# Supplementary note: remodelling a nanobody interface on a cyanobacterial DUF1257 protein

## The target and its site

The target is a DUF1257 domain-containing protein from Cyanophyceae, the cyanobacteria; the chain modelled here may be only one domain of it. DUF marks a domain of unknown function.

Target sequence: MSHFNTFRSKLTDIAILQDSLRQLGFVVQTDAMVRGSNCQHVRADIVAVLEGGYDMGWSQNEDGSLDLITDLWGMARKHDMSQLLNAINQKYAVYQTLAAVQRPGLQNATVKLVTQS

The binder is a nanobody, a single antibody domain that reaches its target mainly through three loops, CDR1 to CDR3. Both chains are numbered sequentially from their first residue, not by an antibody scheme.

Starting binder sequence: QVQLVESGGGSVQPGESLRLSCQASGRISDLVAVAWYRQAPGKQRELVARITAENLKFYGDSAWGRFTISRDNTRNTVYLQMTSLNVEDTAVYYCNGRLLPPRPYDPYIHYWGRGTQVTVSS

Backbone model:
């Protein structure tokens, strides 16, 4: 049995997620396999390919939300999951805010970005 | 176009340390990631370490716990600090830079250095 887990995320926009992952320097694949323990894998809509034989994937639900799919046990041995997820969520939030400013009716909005150093 | 030049290779004894440098001709912060790869004779090239522009760090299995990657944007350089070296670390070490292509979702543009030799022998 693999150690794949599925986590509901607050992310909803696949294009923003893909842009965020690429800006962070991940190799991004679409409709691809997420690698896990013992050469097991599952399909996801978007995959961030990582070193060490484990990946992160996201699949969009019917309600538009994105579920994170990963072998948490294998990932924790190779990566700092909190650091990775924080970086992804922070970049996503930045791009989501920038996209909202560019929509009609929001062009005069002030974008304020808060980052921790 | 970016050129990457590796330095710091050499011959050391097992247990010793060595620091490799990769200097870029353009701004190194324009690369979304810089990585060190190595290739020993008769083996496939393998990732040693990678650092992103956002300072996320990744290590290959062979480097875990012994090597540290870092970046100095003012010197336009990425470093690989190698400690506790052993004979299996003998290889040519290559610097690789990854740049976002101008068209969205195209494959990354890769730049490779010419490599620097590291030899660990008693």
């Amino acid at each position: 049995m693999s150690h794949f887990n599925t986590f509901r995320s607050k992310l909803t926009d696949i294009a923003i997620l893909q842009d965020s992952l690429r800006q962070l320097g991940f190799v991004v694949q679409t409709d691809a396999m997420v690698r896990g323990s013992n050469c097991q894998h599952v399909r996801a809509d978007i995959v961030a390919v990582l070193e060490g034989g484990y990946d992160m994937g996201w699949s969009q639900n019917e309600d538009g939300s994105l579920d994170l799919i990963t072998d948490l046990w294998g990932m924790a041995r190779k990566h700092d999951m909190s650091q990775l997820l924080n970086a992804i969520n922070q970049k996503y939030a930045v791009y989501q805010t920038l996209a909202a400013v560019q929509r009609p009716g929001l062009q005069n909005a002030t974008v304020k970005l808060v980052t921790q150093s | 176009q970016v050129q990457l030049v590796e330095s710091g290779g050499g011959s050391v004894q097992p247990g010793e340390s060595l620091r490799l440098s990769c200097q870029a001709s353009g701004r190194i912060s324009d690369l979304v990631a810089v990585a060190w790869y190595r290739q020993a004779p008769g083996k496939q090239r393998e990732l040693v370490a990678r650092i992103t522009a956002e300072n996320l760090k990744f290590y290959g299995d062979s480097a875990w716990g012994r090597f540290t990657i870092s970046r100095d944007n003012t010197r336009n350089t990425v470093y690989l600090q190698m400690t506790s070296l052993n004979v299996e670390d003998t290889a040519v070490y290559y610097c690789n830079g990854r740049l976002l292509p101008p068209r969205p979702y195209d494959p990354y543009i890769h730049y490779w250095g010419r490599g620097t030799q590291v030899t660990v022998s008693s």

No laboratory measurement supports what follows: the structures are computed, and each effect is called from how a structure prediction model scores the interface.

The site is built around the target stretch from Leu21 to Val27, where a helix gives way to a loop. Around it lie the target's Glu51 and Gly52, then Arg77, Lys78 and His79, and a helical face with Gln83, Leu84, Ala87 and Lys91. It therefore offers greasy patches, exposed backbone and charges of both signs.

In the starting model, the binder's CDR2 covers much of this surface. Its Leu56 and Phe58 sit on nonpolar target residues including Phe26 and Leu84, its Arg50 pairs with the target's Glu51, and its Glu54 pairs with the target's Lys91. CDR3 lies along the target's Arg22 to Phe26, and Val32 of CDR1 touches the target's Gly25.

Each round below tests its mutations on the incumbent, the best design so far.

## Round 1: Y108W

This round replaces Tyr108, in the binder's CDR3, with tryptophan. As a variant of the incumbent, Y108W is predicted to be an equally effective binder of the target, and the incumbent stays. Tyr108 uses its side chain to hydrogen-bond to the backbone of the target's Arg22 and Phe26, and rests against Phe26. Trp108 loses those bonds but spreads over the target's Arg22, Gly25, Phe26 and Val27. The wider aromatic contact may offset the lost polar ones.

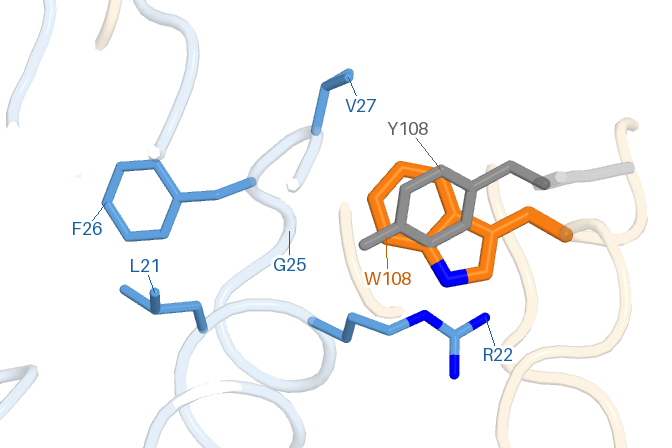
Close-up of Y108W, with the old side chain in gray, the new one in orange and the target's residues, including Arg22, Gly25 and Phe26, in blue. Throughout, dashed lines are the polar contacts of just the one model drawn; the text follows the consensus of the predictions, so the two can differ.

## Round 2: T52W/L100V

Two mutations arrive together: Thr52 in CDR2 becomes tryptophan, and Leu100 in CDR3 becomes valine. The T52W/L100V mutant should bind the target more avidly than the incumbent, and both changes are carried forward. Thr52 touches only the target's Leu24, whereas Trp52 reaches Gly25, Phe26 and Glu51. Val100, the shorter side chain, keeps the target's Arg22 but leaves Gln23. The binder's Phe58 also shifts, from the target's Phe26 and Leu84 towards Gly52 and Lys78. The large aromatic surface of Trp52 is a plausible source of the gain, but the pair was not separated.

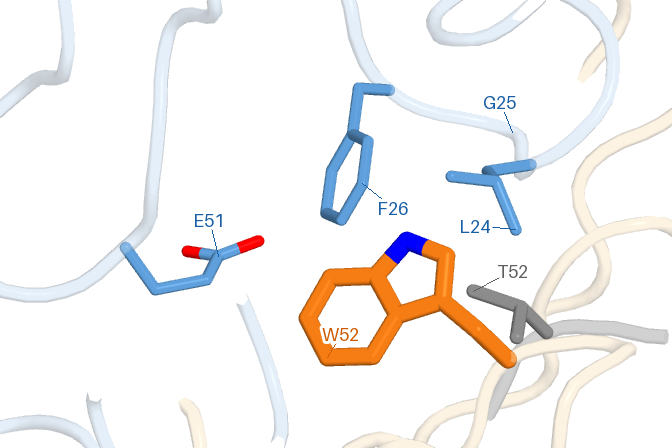
Close-up of T52W, drawn with the target's Leu24, Gly25, Phe26 and Glu51.

## Round 3: F58H

Phe58, in CDR2, is exchanged for histidine. The F58H variant's affinity probably sinks far below the incumbent's, so the mutation is dropped. Phe58 lies against the target's Glu51, Gly52, Lys78 and His79. With His58 the model settles on no reliable placement, so there are no new contacts to read. Histidine is also aromatic, but it is smaller and more polar, which may suit this spot poorly.

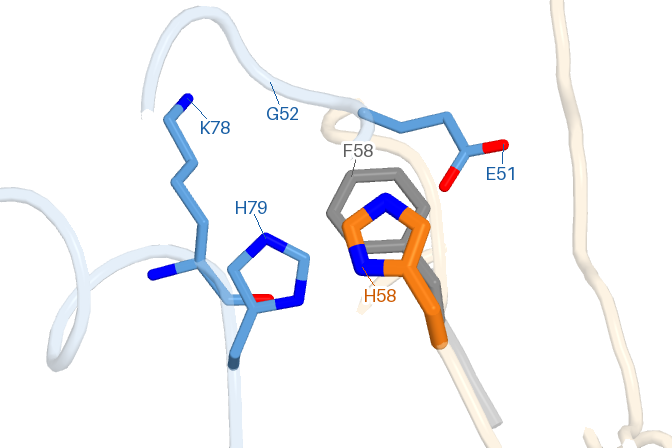
Close-up of F58H, drawn with the target's Glu51, Gly52, Lys78 and His79.

## Round 4: F58L/D106S

Here Phe58 becomes leucine while Asp106, in CDR3, becomes serine. Benchmarked against the incumbent, the F58L/D106S variant is predicted to rank far lower for binding, and neither change is kept. Phe58 has the same four target neighbours as before, while Asp106 makes only marginal contact with the target's Arg22. The variant has no trustworthy placement. Leucine lacks the flat ring of phenylalanine, and serine lacks the negative charge of aspartate; either loss could contribute, and this round cannot apportion the blame.

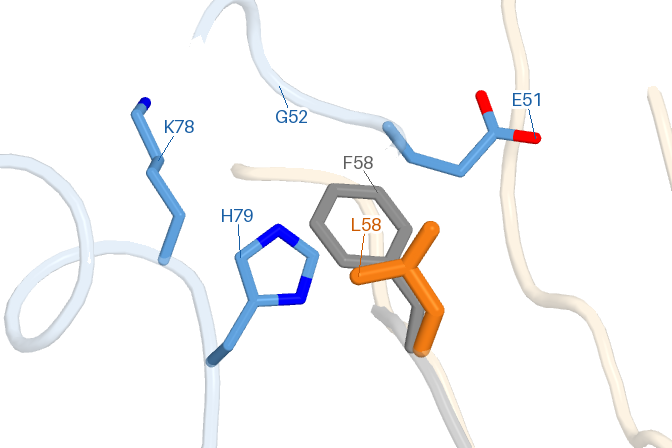
Close-up of F58L, with the variant laid onto the earlier design's pose beside the target's Glu51, Gly52, Lys78 and His79.

## Round 5: L56Y

Leu56, also in CDR2, is replaced by tyrosine. As a variant of the incumbent, L56Y is predicted to be an equally effective binder of the target; the incumbent is retained. Leu56 nestles among the target's Phe26, Gln83, Leu84 and Ala87. Tyr56 gives up Phe26 and Ala87, but gains contact with His79 and Asp80, including a hydrogen bond to His79. New polar contact may roughly balance the lost greasy contact.

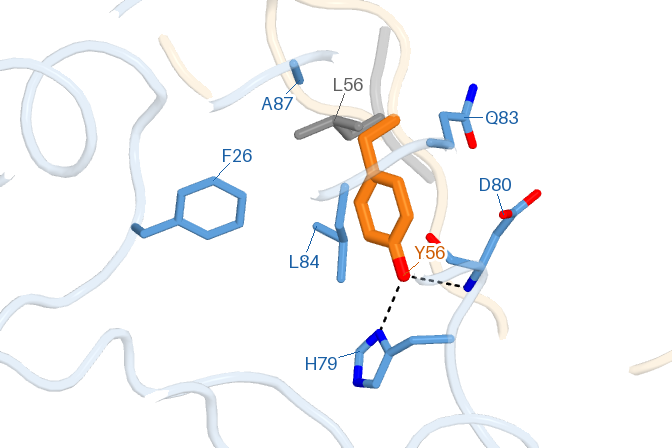
Close-up of L56Y, drawn with the target's Phe26, His79, Asp80, Gln83, Leu84 and Ala87.

## Round 6: V32L

Val32, in CDR1, becomes leucine. The V32L mutant should bind the target far less avidly than the incumbent, and valine stays. Val32 rests on the target's Gly25, a residue with no side chain of its own. The leucine variant has no dependable placement. Leucine is only slightly larger, so a tight fit at this point is one possible reason.

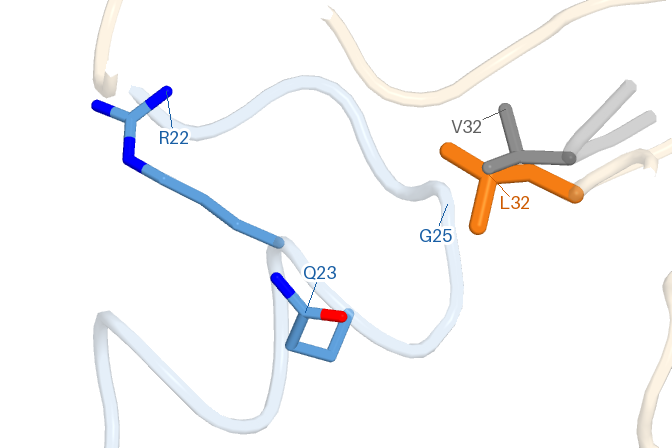
Close-up of V32L, drawn with the target's Arg22, Gln23 and Gly25.

## Round 7: R50E

Arg50, in CDR2, is switched to glutamate, reversing its charge. The R50E variant's affinity probably sinks far below the incumbent's, and the mutation is discarded. Arg50 forms a salt bridge with the target's Glu51. Glutamate would set negative against negative there, a likely source of repulsion, although the model finds no firm position for the variant.

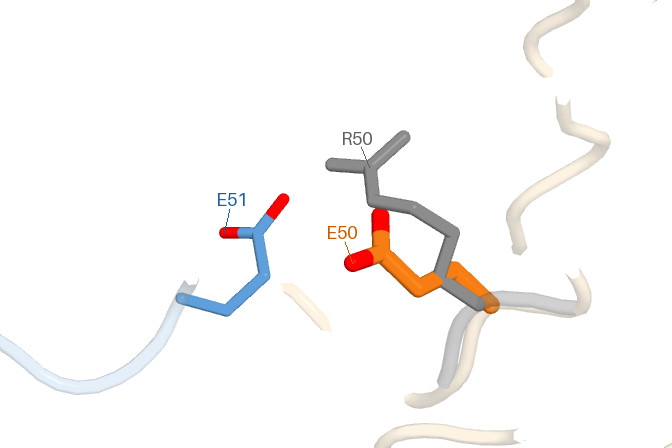
Close-up of R50E, with the variant laid onto the earlier design's pose beside the target's Glu51.

## Round 8: Y105S

Tyr105, in CDR3, is cut back to serine. Benchmarked against the incumbent, the Y105S variant is predicted to rank equally for binding, so the incumbent does not change. Tyr105 only grazes the target's Gln18, Asp19 and Arg22, and Ser105 makes no lasting contact. Elsewhere, the binder's Val100 picks up the target's Gln23, and the backbone of Pro104 bonds to Arg22. A side chain with so little contact probably had little to lose.

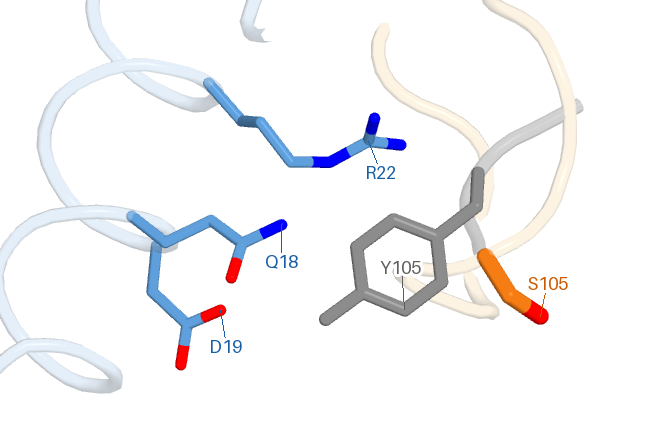
Close-up of Y105S, drawn with the target's Gln18, Asp19 and Arg22.

## Round 9: R98K

Arg98, in CDR3, becomes lysine, which keeps the positive charge. As a variant of the incumbent, R98K is predicted to be a far stronger binder of the target, and it becomes the new incumbent. Both side chains hydrogen-bond to the backbone of the target's Gly25, but Lys98 also lies directly against that glycine. This closer contact may help. Nearby, the binder's Trp52 exchanges its contact with Gly25 for a hydrogen bond to the backbone of the target's Leu24.

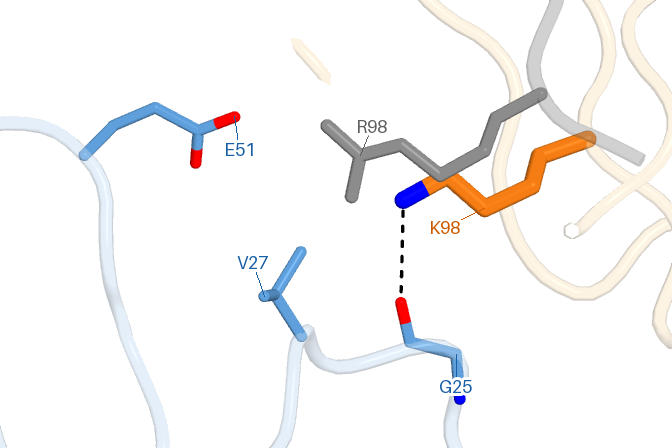
Close-up of R98K, drawn with the target's Gly25, Val27 and Glu51.

## Round 10: Y108L

Position 108 is revisited, with leucine in place of Tyr108. The Y108L mutant should bind the target less avidly than the incumbent, and tyrosine remains. In the incumbent, Tyr108 bonds to the backbone of the target's Arg22 and Phe26 and covers Arg22, Gly25 and Phe26. Leu108 retains only Gly25. Losing the aromatic ring and its polar group together probably accounts for the drop.

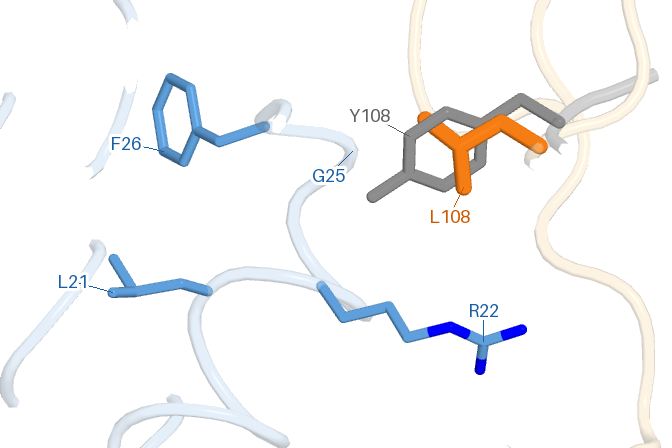
Close-up of Y108L, drawn with the target's Leu21, Arg22, Gly25 and Phe26.

## Round 11: K98F

Lys98 is exchanged for phenylalanine. The K98F variant's affinity probably stays level with the incumbent's, and lysine is kept. Phe98 cannot make the side-chain hydrogen bond to the target's Gly25, yet it still lies against that residue. Some neighbouring bonds to the target's Arg22 rearrange: the backbone of Pro101 gains one, while Asp106 and Tyr108 each lose one. Contact with Gly25 may matter more here than the charge.

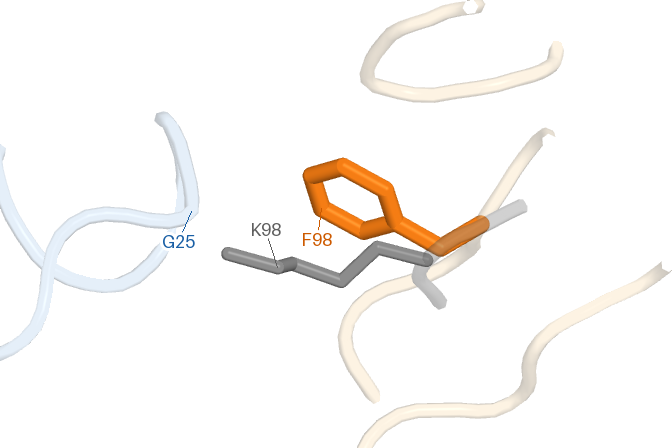
Close-up of K98F, drawn with the target's Gly25.

## Round 12: Y108K

Tyr108 is now replaced by lysine. Benchmarked against the incumbent, the Y108K variant is predicted to rank far lower for binding, and it goes no further. The tyrosine's broad contact with the target's Arg22, Gly25 and Phe26 has no readable replacement, since the lysine variant lacks a reliable placement. A flexible positive chain is a poor substitute for an aromatic ring, and the target's Arg22 is itself positive.

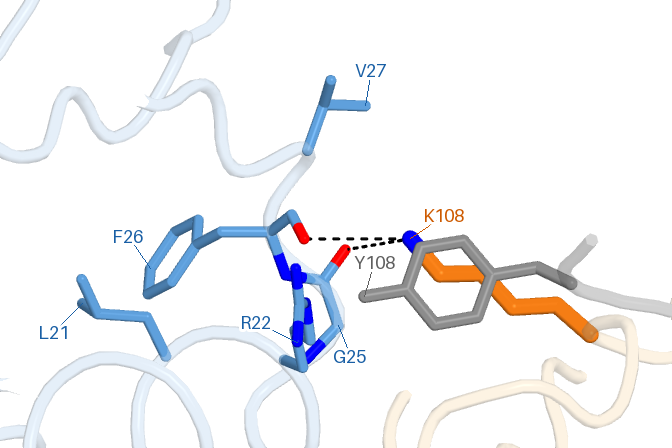
Close-up of Y108K, drawn with the target's Leu21, Arg22, Gly25, Phe26 and Val27.

## Round 13: P104D

Pro104, in CDR3, becomes aspartate. As a variant of the incumbent, P104D is predicted to be an equally effective binder of the target; proline is retained. Pro104 has only a fleeting contact with the target's Arg22. Asp104 comes near the target's Asp19, which carries the same negative charge. That should be mildly unfavourable, but any cost is too small to show.

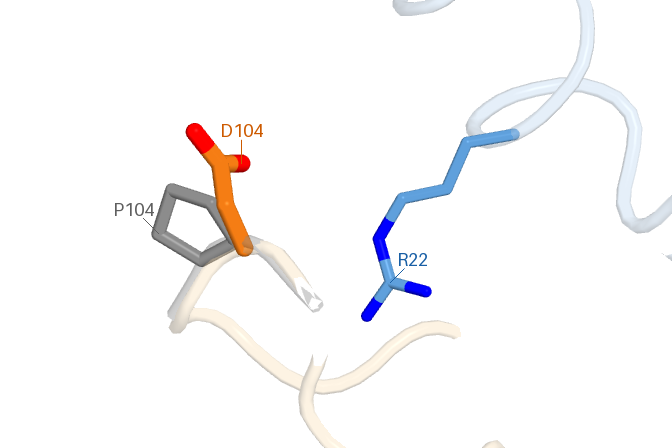
Close-up of P104D, drawn with the target's Arg22.

## Round 14: F58P

Phe58 is tested once more, this time as proline. The F58P mutant should bind the target far less avidly than the incumbent, and phenylalanine stays. Phe58 now sits against the target's Glu51, Gly52 and His79. The proline variant has no reliable placement. Proline is small, rigid and not aromatic, so it probably cannot fill the same space.

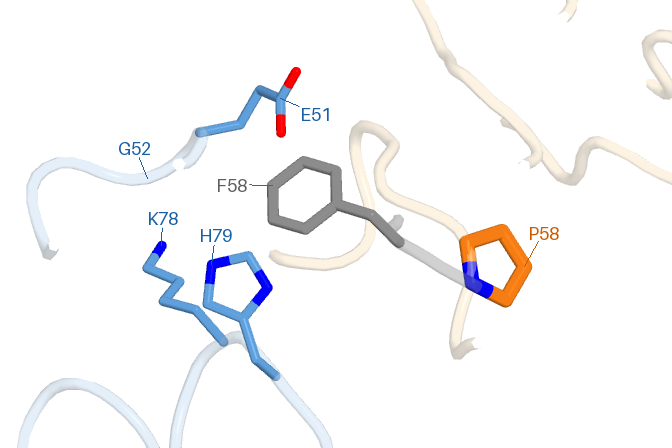
Close-up of F58P, drawn with the target's Glu51, Gly52, Lys78 and His79.

## Round 15: R103L

Arg103, in CDR3, becomes leucine. The R103L variant's affinity probably rises above the incumbent's, and the mutation is carried forward. Before and after, the only listed contact is a hydrogen bond from this residue's backbone to the target's Arg22. The side chain itself does not reach the target, so the contacts leave the gain unexplained.

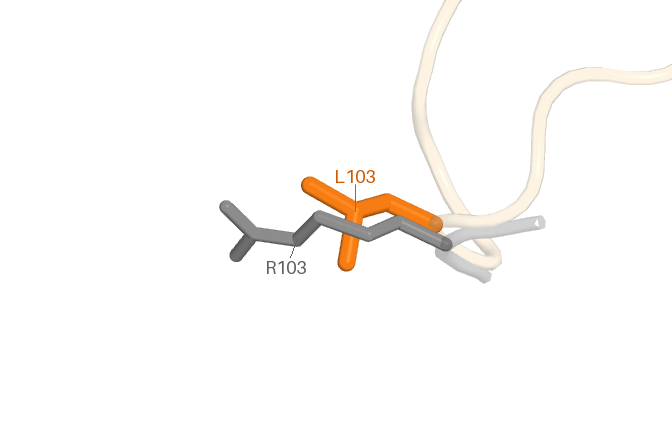
Close-up of R103L, where no target residue is close enough to be drawn.

## Round 16: V32L

The valine-to-leucine change at position 32 is repeated on the updated incumbent. Benchmarked against the incumbent, the V32L variant is predicted to rank far lower for binding, and Val32 is kept. This time the leucine is placed, and it still touches the target's Gly25. Elsewhere, the binder's Glu54 loses the target's Ala87, and Val100 loses Arg22. The slightly larger side chain may disturb its surroundings even though its own contact survives.

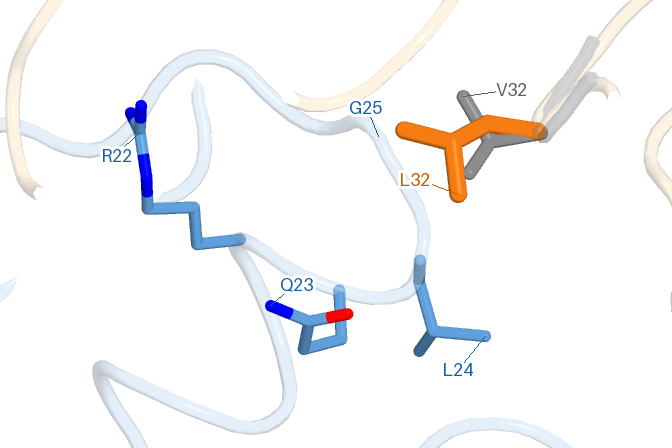
Close-up of V32L on the updated design, drawn with the target's Arg22, Gln23, Leu24 and Gly25.

## Round 17: P104Y

Pro104 is replaced by tyrosine. As a variant of the incumbent, P104Y is predicted to be a weaker binder of the target, so proline holds its place. On paper the tyrosine gains much: a hydrogen bond to the target's Asp19, contact with Asp19 and Arg22, and a backbone bond to Arg22. Yet the binder's Val100 loses its own contact with Arg22. The bulk of tyrosine may displace neighbours that already fit well.

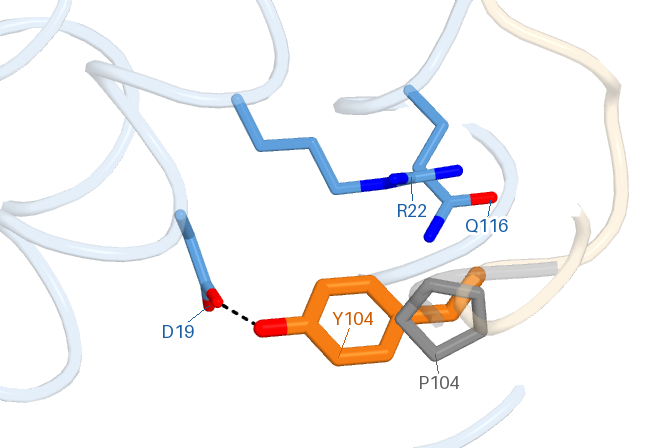
Close-up of P104Y, with the old binder laid onto the new pose beside the target's Asp19, Arg22 and Gln116.

## Round 18: Y108N

Tyr108 gives way to asparagine. The Y108N mutant should bind the target far less avidly than the incumbent, and it is set aside. Asn108 keeps none of the tyrosine's lasting contacts with the target's Arg22, Gly25 and Phe26. The backbone bonds from the binder's Leu103 and Asp106 to Arg22 go too, though Pro101 gains one to Gln23. Asparagine is polar but small, and probably cannot span the surface that the ring covers.

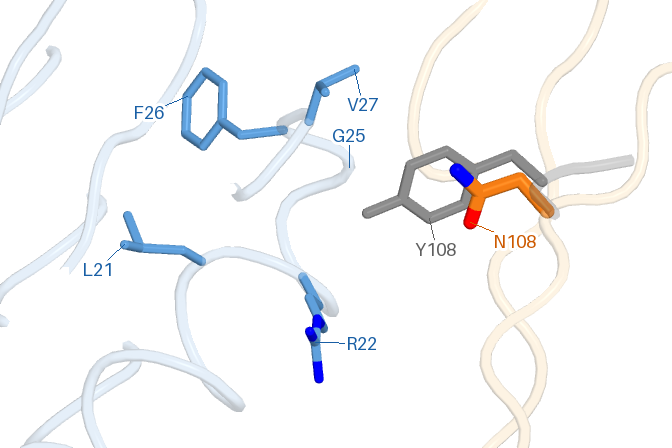
Close-up of Y108N, drawn with the target's Leu21, Arg22, Gly25, Phe26 and Val27.

## Round 19: A33S

Ala33, in CDR1, becomes serine. The A33S variant's affinity probably rises above the incumbent's, and serine is adopted. Neither side chain has a lasting contact with the target. Elsewhere, the binder's Arg50 settles more closely against the target's Glu51, while Glu54 leaves Ala87. These small shifts do not clearly explain the gain.

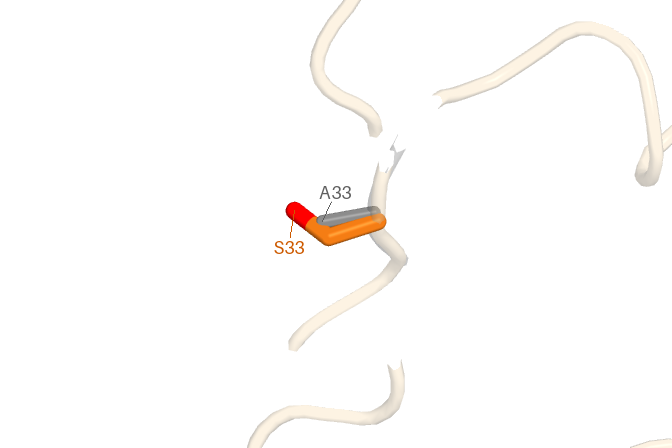
Close-up of A33S, where no target residue is close enough to be drawn.

## The final design

The best design is the one reached in round 19. It carries A33S, T52W, R98K, L100V and R103L, and is predicted to bind far better than the starting nanobody. The model is confident of its interface, but whether it binds in reality is unknown.

Final binder sequence: QVQLVESGGGSVQPGESLRLSCQASGRISDLVSVAWYRQAPGKQRELVARIWAENLKFYGDSAWGRFTISRDNTRNTVYLQMTSLNVEDTAVYYCNGKLVPPLPYDPYIHYWGRGTQVTVSS

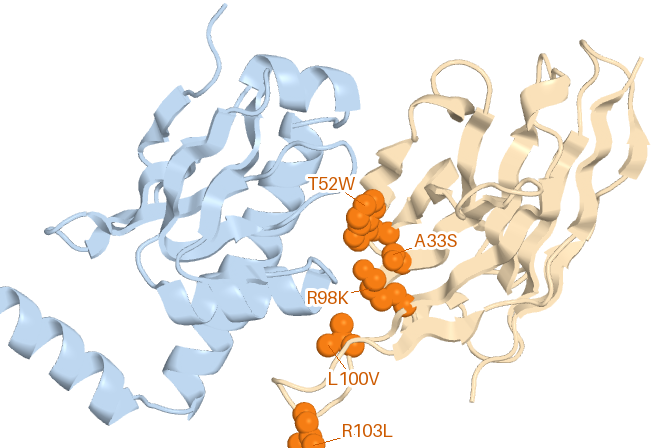
The whole final complex, with the target in pale blue, the binder in pale orange and the side chains that differ from the start as orange spheres.

## What this target wants from a binder

The predictions favor a large aromatic side chain at binder position 108, lying over the target's Arg22, Gly25 and Phe26. Tyrosine and tryptophan come out level, although tryptophan was tried only on the starting design; leucine is worse, and lysine and asparagine are far worse. Position 58 favors phenylalanine against the target's Glu51, Gly52 and His79. Histidine and proline are predicted to cost a great deal there, and leucine probably does too, though it was tested only alongside D106S.

Beside the target's Gly25, the predictions favor valine at position 32, with leucine far worse on two different backgrounds. At position 98 they favor lysine strongly over arginine. Phenylalanine matches lysine, so direct contact with Gly25 may count for more than charge. A positive residue at position 50 suits the target's Glu51, and a negative one is best avoided. Tryptophan at position 52 looks useful for covering the target's Phe26, but its benefit was never separated from that of L100V.

Other positions are more forgiving. Position 56 accepts leucine or tyrosine beside the target's Gln83 and Leu84, and position 105 tolerates a cut to serine. Position 104 accepts proline or aspartate, but bulky tyrosine is disfavored despite its extra contacts. Leucine at 103 and serine at 33 are favored for reasons the contacts do not reveal. The salt bridges from the binder's Glu54 to the target's Lys91, and from Asp61 to Lys78, persist in the final model but were never tested by mutation. Keeping them is a reasonable default, not a demonstrated need.